Engineer: What is the target?

Analyst: A BPSL0761 family protein from Rhodoferax sp., possibly just one domain of it.

Engineer: The target sequence is: MTTPYQRTRALLETNLFLHELQDPKLTPRVPAAVREIACKLVRHYPSYADVELAHKLLPHLYGPVPPFSRAHGRTAITELGLDKIGSKK

The starting antibody Fv is: VH: QVQLVESGGGVVQPGRSLRLSCAASGFTSRIHNDHWVRQAPGKGLEWVAIILFNGGEKYYADSVKGRFTISRDNSKNTLHLQMNSLRAEDTAIYYCAREDIKGFFSSPDEYNEVWGQGTTVTVSS VL: QSVLTQPPSVSEAPRQRVTISCSGSSSIMEDGDVNWYQQFPGKAPKLLIYYNNKRPSGVSDRFSGSKSGTSASLAISGLQSEDEAYYYCAASGSSAGAWVFGGGTKLTVL

This is the structural model for those sequences.
């Protein structure tokens, strides 16, 4: 079952992932059409302020936004075990 | 290797405008948050503004809201601070700073943060 | 008044240990991470400690940080005259604010 914390984190981490998908230095060999779609989707993605407002209005659905220094991918990388994979391409 | 260099400071009268620039070089990723921080003569550090990695989300200190605008041009690798309606209390050295984002692909295992050397803004009659 | 409180100054003899404190509200200190910065006169700040207790590459292990409750500390061991500078703590604010700085602490090496 998705908790309010998990729901908020998924929104914030997806935003970061879509931004990384646009950068060919970080994600080489991604087709240009995929990067264009990511760019267009990100244009209307909820801001951190939008998610914080959603939390304040619907705390049973959305958890709070963490501080910016901790929100930028760190929690998802740890909870998904990506920091323990140890492989690179 | 990585470097931030501020420019655009100067002496202006109250009520006038200045535009600061921060040129970034040597960075390999565009996934970062960028800041402006200022320091008045003989005083401590004061955060001014942030532009997040998403490029559209910006936050300001209350002392500058409505007067200052942060922006970033990724194609030129530059950060800007447009300062309107300048006041004497805006007199300070202005630093730009860049913090790397620990993402799925972009960040190493540790946090990195780079500061420029600053540009001086003096607002006086 | 700074949102984060630091002593205005501290002093200690060479080769000794000094601790600089930083305190703030629970919403800032318990929910956020603390960074520490060193600043020499006329120079830009330099990051010493991030995420409460981690050192960037190139920072001496004489510098260490800790956080407990609403208080954080920077410790400097083996004091050298080169450590004489201003030291600032900073924390992430609420989702609307990025950084809050302490007022700074002047370290004098006697």
């Amino acid at each position: 079952m998705t908790t309010p914390y998990q729901r908020t984190r998924a929104l914030l981490e997806t935003n970061l992932f879509l931004h990384e998908l646009q950068d060919p230095k970080l994600t080489p060999r991604v087709p240009a059409a995929v990067r264009e779609i990511a760019c267009k989707l990100v244009r209307h993605y909820p801001s951190y302020a939008d998610v914080e407002l959603a939390h304040k209005l619907l705390p049973h659905l959305y958890g709070p936004v963490p501080p910016f220094s901790r929100a930028h991918g760190r929690t998802a990388i740890t909870e998904l075990g990506l920091d323990k994979i140890g492989s690179k391409k | 290797q990585v470097q931030l260099v501020e420019s655009g400071g100067g002496v202006v009268q109250p009520g006038r405008s200045l535009r600061l620039s921060c040129a970034a070089s040597g960075f390999t990723s565009r996934i970062h948050n960028d800041h402006w921080v200022r320091q008045a003569p003989g005083k401590g550090l004061e955060w001014v503004a942030i532009i997040l990695f998403n490029g559209g989300e910006k936050y300001y200190a209350d002392s500058v809201k409505g007067r200052f605008t942060i922006s970033r041009d990724n194609s030129k690798n530059t950060l800007h601070l447009q300062m309107n309606s300048l006041r004497a209390e805006d007199t300070a050295i202005y630093y730009c700073a860049r913090e790397d984002i620990k993402g799925f692909f972009s960040s190493p295992d540790e946090y990195n943060e780079v500061w420029g050397q600053g540009t001086t803004v003096t607002v006086s009659s | 008044q700074s949102v984060l409180t630091q002593p205005p100054s501290v002093s200690e003899a060479p080769r000794q240990r000094v601790t600089i404190s930083c305190s703030g509200s629970s919403s800032i200190m318990e929910d956020g991470d603390v960074n520490w910065y060193q600043q020499f006169p006329g120079k830009a700040p330099k990051l010493l400690i991030y995420y409460n207790n981690k050192r960037p590459s190139g920072v001496s292990d004489r510098f260490s940080g800790s956080k407990s409750g609403t208080s954080a500390s920077l410790a400097i061991s083996g004091l050298q005259s080169e450590d004489e500078a201003y030291y600032y703590c900073a924390a992430s604010g609420s989702s609307a604010g990025a950084w809050v700085f302490g007022g700074g602490t002047k370290l004098t090496v006697l």

Where is the site?

Analyst: It spans helices and loops, mainly target residues 12–27, 47–49 and 65–77. Binder residues carry VH or VL, numbered sequentially along each chain; unprefixed residues are the target's. All structures and binding effects here are computed, not measured.

Engineer: The first mutant combines VH Ile31Leu and VH Phe53Tyr. The isoleucine touches His19 and Glu20; the phenylalanine touches Asn15, Leu16, His19, Tyr48 and His72.

Analyst: It is a better predicted binder and becomes the reference. VH Leu31 keeps both contacts, while VH Tyr53 hydrogen-bonds to the Leu16 backbone. That bond may help, but the two mutations are not separated here.

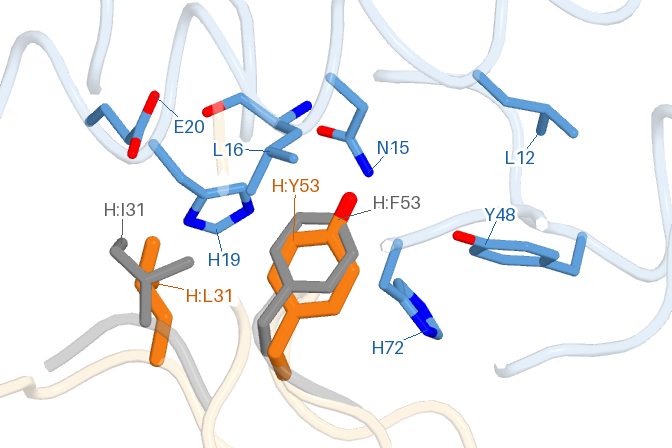
VH Phe53Tyr and VH Ile31Leu near Leu16, His19 and Glu20, with old side chains gray, new ones orange and target residues blue. Dashes in these pictures mark polar contacts in a single prediction; the discussion ignores those that don't recur across predictions.

Engineer: What about VH Ile101Val, where the isoleucine rests against Leu16 and His72?

Analyst: It is predicted to be neutral, so the reference stays. Valine loses His72 but keeps Leu16, which may be enough.

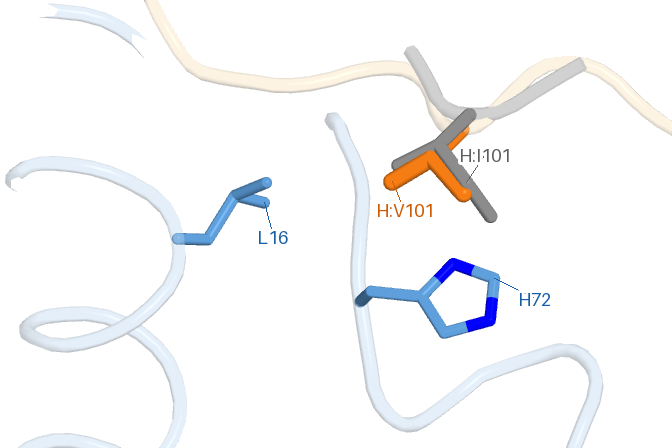
VH Ile101Val beside Leu16 and His72.

Engineer: And VH Tyr59Ile with VH Phe104Gly? The tyrosine contacts Phe68 and bonds to the Ala49 backbone; the phenylalanine lies against Glu13, Phe17, Ile77 and Leu82.

Analyst: The pair underperforms in silico. Isoleucine keeps only Phe68, glycine makes little contact, and the binder shifts. Losing either the hydrogen bond or the ring's hydrophobic burial could be responsible.

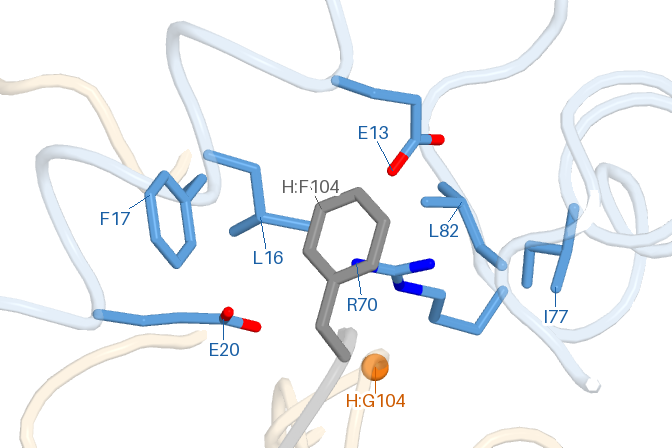
VH Phe104Gly near Glu13, Phe17, Ile77 and Leu82.

Engineer: Take VH Leu52Arg, VH Tyr53Leu, VH Pro108Ala and VL Gly93Ser. VH Leu52 meets Tyr48 and Phe68, VH Tyr53 meets Leu16, His19 and His72, and the others graze Arg74 and Pro67, respectively.

Analyst: The predicted effect is strongly negative. Arginine loses Phe68, and leucine at VH 53 hardly reaches the target. Both plausibly cost packing, though four simultaneous changes obscure the cause.

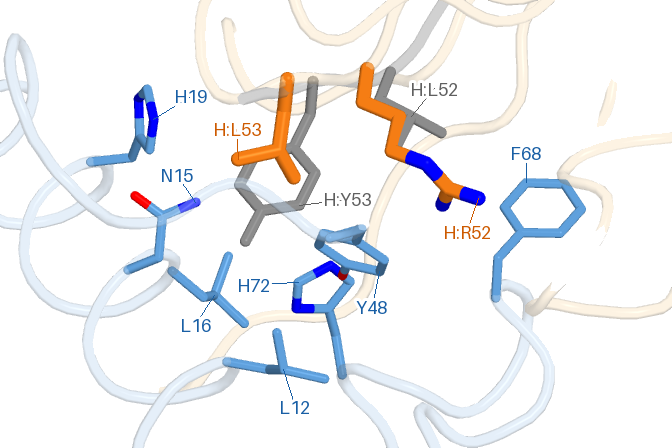
VH Tyr53Leu and VH Leu52Arg near Leu16, His19, Tyr48 and Phe68.

Engineer: VH Glu57 touches Ser47 and Tyr48 and bonds to the backbone of Tyr48 and Ala49. How does VH Glu57Tyr fare?

Analyst: It is expected to hurt. Tyrosine still touches Tyr48, but both bonds vanish and the pose moves. A carboxylate probably suits those backbone amides better than a bulky ring does.

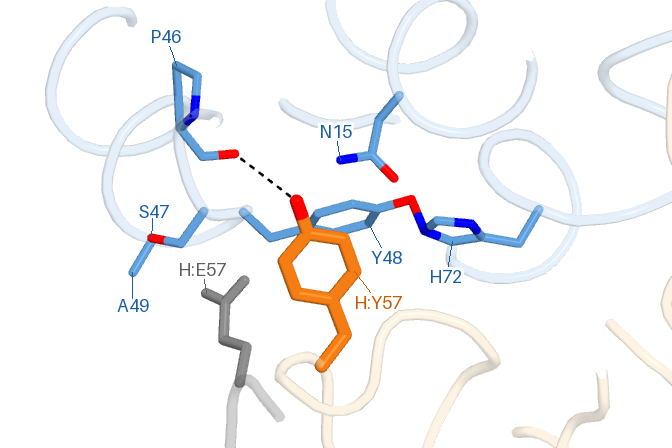
VH Glu57Tyr beside Ser47, Tyr48 and Ala49.

Engineer: Suppose that glutamate changes by VH Glu57Ser, alongside VL Asp33Asn, where the aspartate forms a salt bridge with Arg70.

Analyst: That is a poorer predicted binder. Serine keeps only the Tyr48 backbone bond, uncharged asparagine loses the salt bridge, and the binder shifts. Either lost anchor could matter.

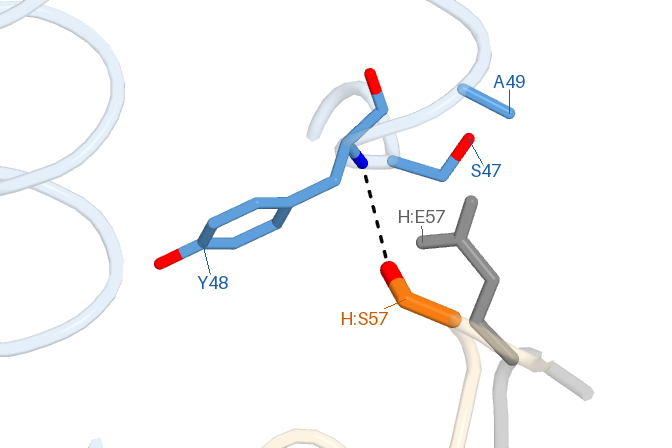
VH Glu57Ser beside Ser47, Tyr48 and Ala49.

Engineer: What of VH Tyr53Gln, VH Ser106Ile, VL Tyr51Ser and VL Ser94Leu? The VH tyrosine bonds to Leu16, the VL tyrosine touches Ser69, and both serines make only glancing contact.

Analyst: Together they are predicted to be deleterious. VH Ile106 packs against Leu26, but both tyrosine replacements largely disengage and the pose changes. The lost rings may outweigh that gain.

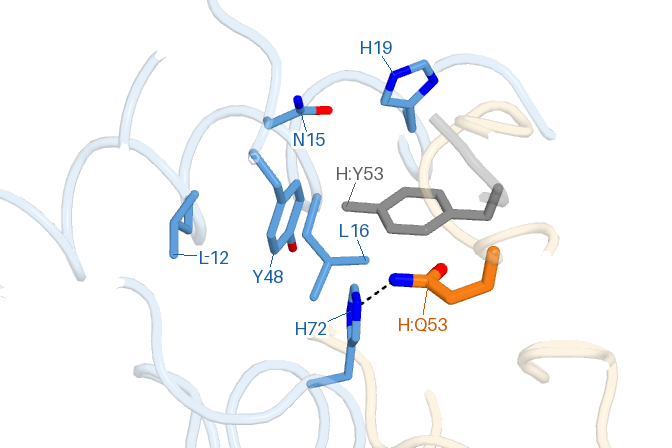
VH Tyr53Gln near Leu16, His19 and His72.

Engineer: Consider VH Ser29Arg, VH Tyr53Phe, VH Asn54Phe and VL Gly32Ser. Of the old residues, only the tyrosine makes substantial contact, with Leu16, His19 and His72.

Analyst: This mutant underperforms in silico. VH Phe53 keeps the packing without the hydrogen bond, and VH Phe54 adds His19 and Tyr48. That fits a useful hydroxyl at VH 53, without isolating it.

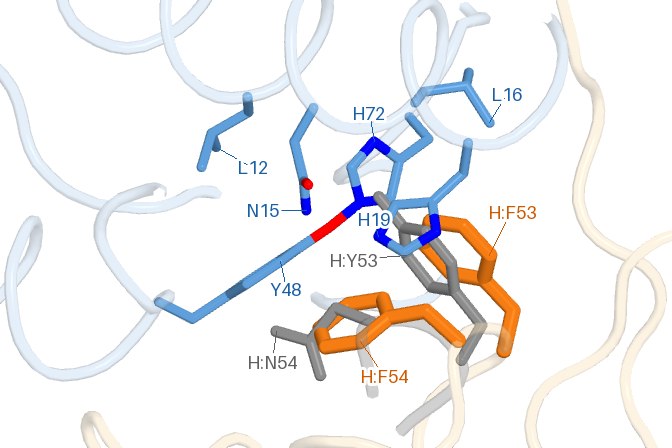
VH Tyr53Phe and VH Asn54Phe near Leu16, His19, Tyr48 and His72.

Engineer: And VH Leu52Trp alone, replacing the leucine against Tyr48 and Phe68?

Analyst: Its predicted effect is negative. Tryptophan touches both rings, but VH Ile50 and VH Tyr59 lose Phe68, suggesting that it crowds its neighbours.

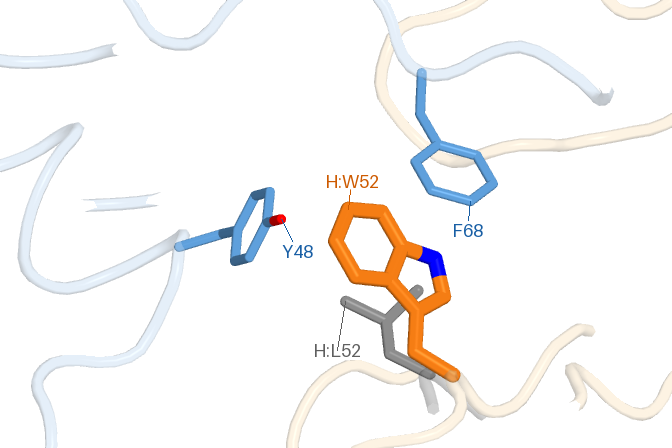
VH Leu52Trp beside Tyr48 and Phe68.

Engineer: What does VH Tyr53Lys do, given the tyrosine's contacts with Leu16, His19 and His72?

Analyst: It is expected to hurt. Lysine retains only packing against Leu16, with no hydrogen bond. A flexible chain probably cannot replace a flat ring against the histidines.

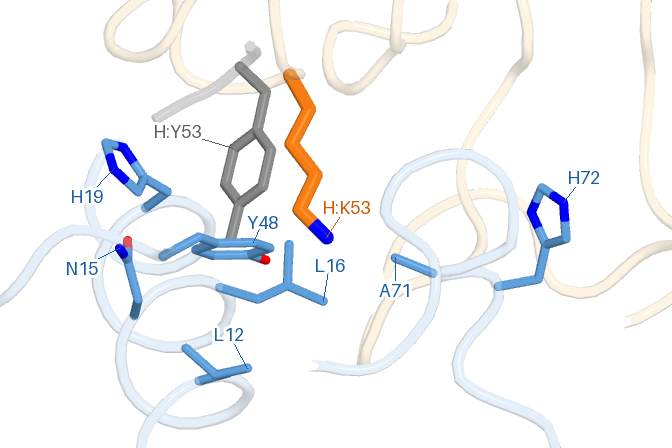
VH Tyr53Lys near Leu16, His19 and His72.

Engineer: Now VH Glu57Leu with VH Gly103Ala. The glutamate bonds to Tyr48 and Ala49, and the glycine's backbone bonds to Arg74.

Analyst: This is a much poorer predicted binder, with no reliable placement on the target. Leucine's side chain cannot hydrogen-bond, and alanine might strain the loop, but there are no contacts to test either idea against.

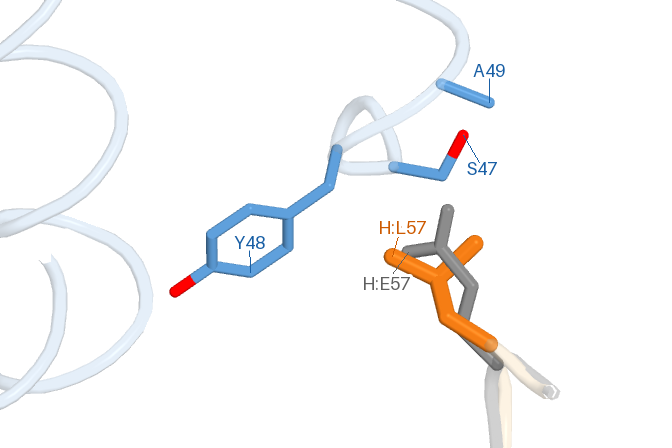
VH Glu57Leu overlaid on the reference pose, beside Ser47, Tyr48 and Ala49.

Engineer: How about VH Asn33His, where the asparagine only brushes His72?

Analyst: It outperforms the reference in silico and replaces it. Histidine packs against Phe68, while VH Tyr53 gains a bond to Asn15 and VH Glu99 one to Ser69. The ring likely fills space that asparagine leaves open.

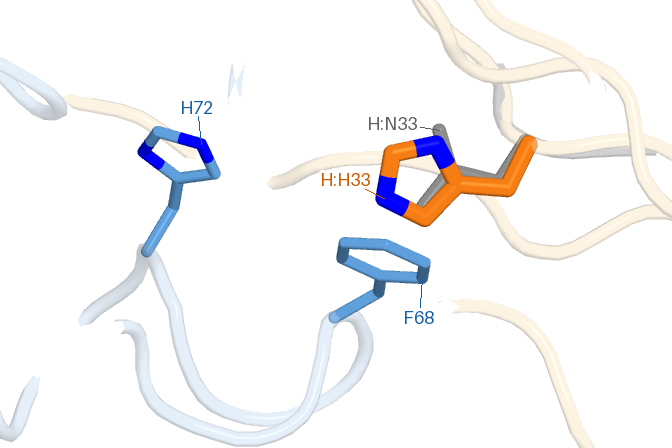
VH Asn33His near Phe68 and His72.

Engineer: VH Tyr53 now bonds to Asn15 and Leu16 and still touches both histidines. What follows from VH Tyr53Ile?

Analyst: It is predicted to be strongly deleterious. Isoleucine loses both bonds and only skims the surface, presumably lacking the ring's reach and shape.

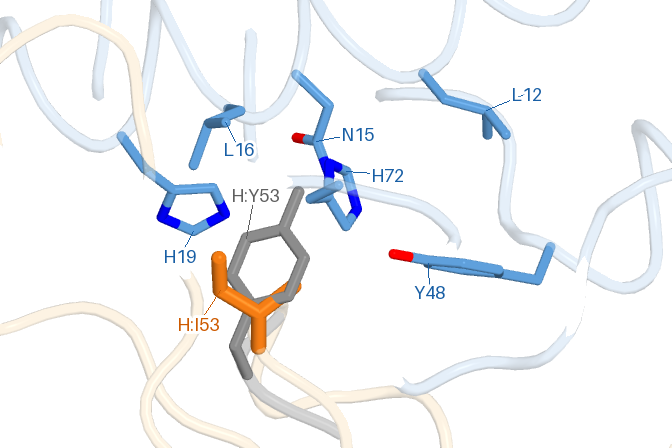
VH Tyr53Ile near Asn15, Leu16, His19 and His72.

Engineer: And VH Tyr53Asp, replacing those same contacts?

Analyst: It underperforms badly in silico. Aspartate holds no lasting contact, so polarity without the ring's size seems insufficient.

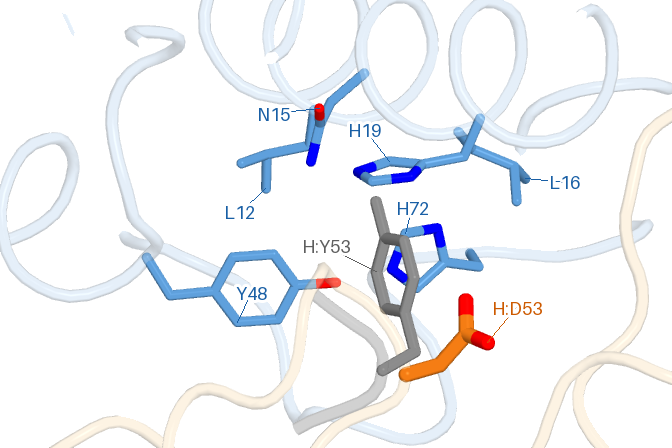
VH Tyr53Asp near Asn15, Leu16, His19 and His72.

Engineer: What about the reversion VH Leu31Ile? Leucine currently sits against His19.

Analyst: The predicted effect is negative. Isoleucine touches Leu16, Glu20 and Leu26 instead, and VH Arg30 loses its bond to the His19 backbone. Leucine may seat this loop better despite touching less.

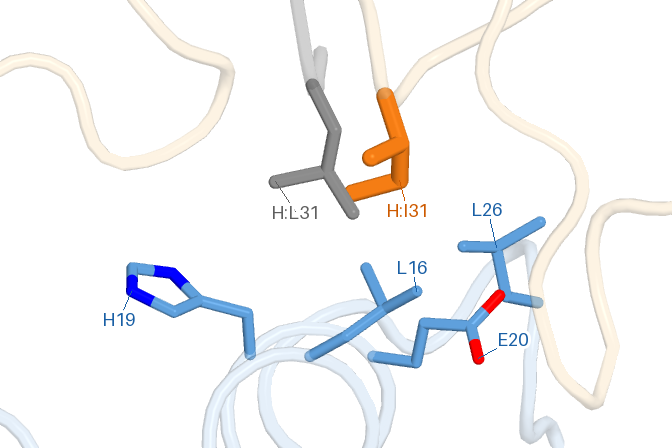
VH Leu31Ile near Leu16, His19, Glu20 and Leu26.

Engineer: And VH Phe104Leu, where the ring covers Glu13, Phe17, Ile77 and Leu82?

Analyst: It is a poorer predicted binder. Leucine keeps Phe17, Leu82 and a main-chain bond to Glu20, but loses Glu13 and Ile77. It probably underfills this pocket.

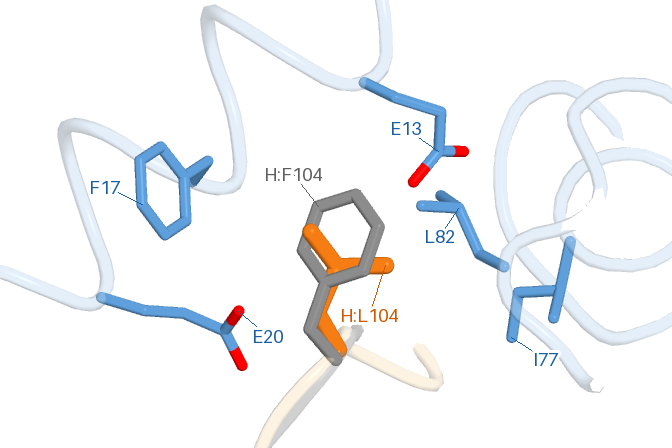
VH Phe104Leu among Glu13, Phe17, Ile77 and Leu82.

Engineer: Take VH Phe104Trp in that pocket, with VH Asp109Glu, VH Tyr111Glu and VL Gly97Val. The aspartate touches Arg74, the tyrosine grazes Ser69, and the glycine has no stable contact.

Analyst: The combination is expected to help, and all four enter the reference. Tryptophan bonds to the Glu13 backbone and adds Gly73 and Arg74, though it loses Leu82. The other three make little or no contact, so the larger ring is a plausible but unproven cause.

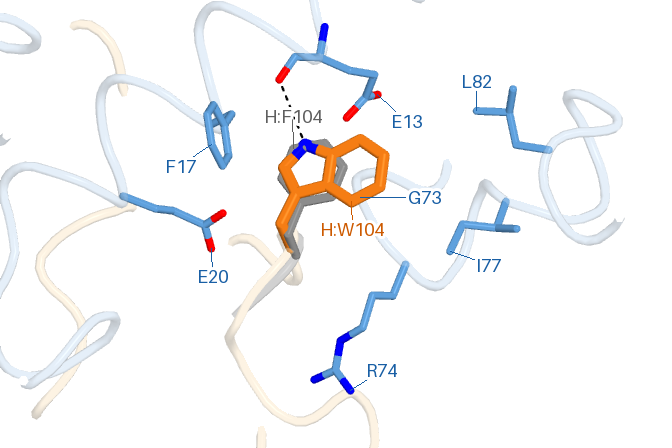
VH Phe104Trp among Glu13, Phe17, Gly73, Arg74 and Ile77.

Engineer: What about VH Ile50Glu with VH Ile101Leu? The former isoleucine touches Phe68, the latter Leu16 and His72.

Analyst: The predicted effect is strongly negative, and no dependable pose emerges. Burying a charge beside Phe68 could be costly, but neither mutation can be singled out.

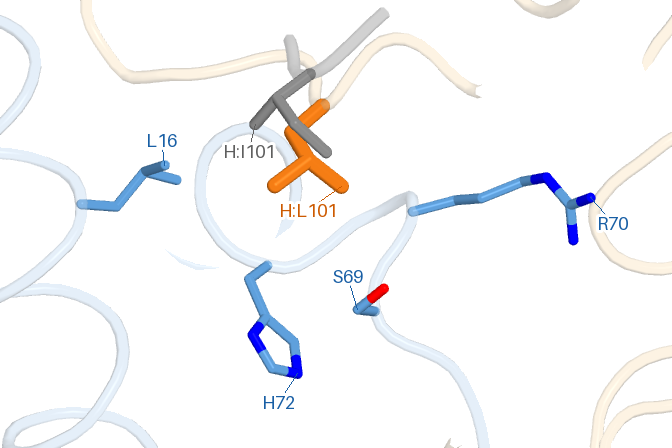
VH Ile101Leu near Leu16 and His72.

Engineer: Which design is best overall?

Analyst: The one carrying VH Ile31Leu, VH Asn33His, VH Phe53Tyr, VH Phe104Trp, VH Asp109Glu, VH Tyr111Glu and VL Gly97Val. It is a far better predicted binder than the start, with a confidently modelled interface. Its sequence is: VH: QVQLVESGGGVVQPGRSLRLSCAASGFTSRLHHDHWVRQAPGKGLEWVAIILYNGGEKYYADSVKGRFTISRDNSKNTLHLQMNSLRAEDTAIYYCAREDIKGWFSSPEEENEVWGQGTTVTVSS VL: QSVLTQPPSVSEAPRQRVTISCSGSSSIMEDGDVNWYQQFPGKAPKLLIYYNNKRPSGVSDRFSGSKSGTSASLAISGLQSEDEAYYYCAASGSSAVAWVFGGGTKLTVL

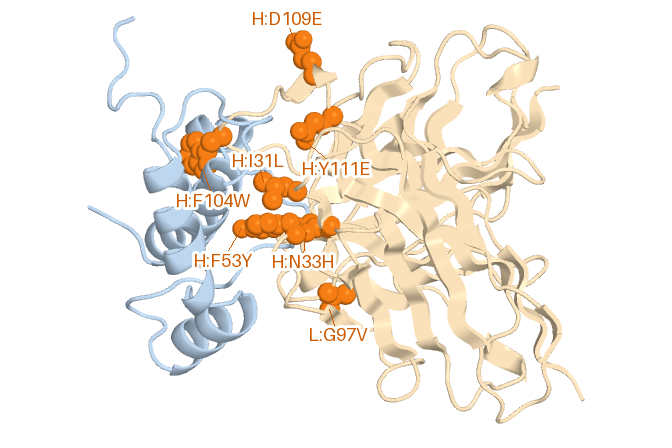
The final complex, with the target pale blue, the binder pale orange and side chains that differ from the start as orange spheres.

Engineer: So what does this target want?

Analyst: The predictions favor rings at three positions: tyrosine at VH 53, bonding to Asn15 and Leu16; a large aromatic at VH 104, against Glu13, Phe17 and Ile77; and histidine at VH 33, on Phe68. They also favor leucine at VH 31 and VH 52, and glutamate at VH 57 for the backbone of Tyr48 and Ala49.

The best model also keeps VH Ile50 and VH Tyr59 on Phe68, VH Phe105 on Phe17 and Leu26, VH Gly103 bonded to Arg74, and VL Asp33 paired with Arg70, though none is varied alone. VH 101 tolerates valine.

The predictions argue against nonaromatic residues at VH 53, smaller ones at VH 104, extra bulk at VH 52 and giving up the carboxylate at VH 57.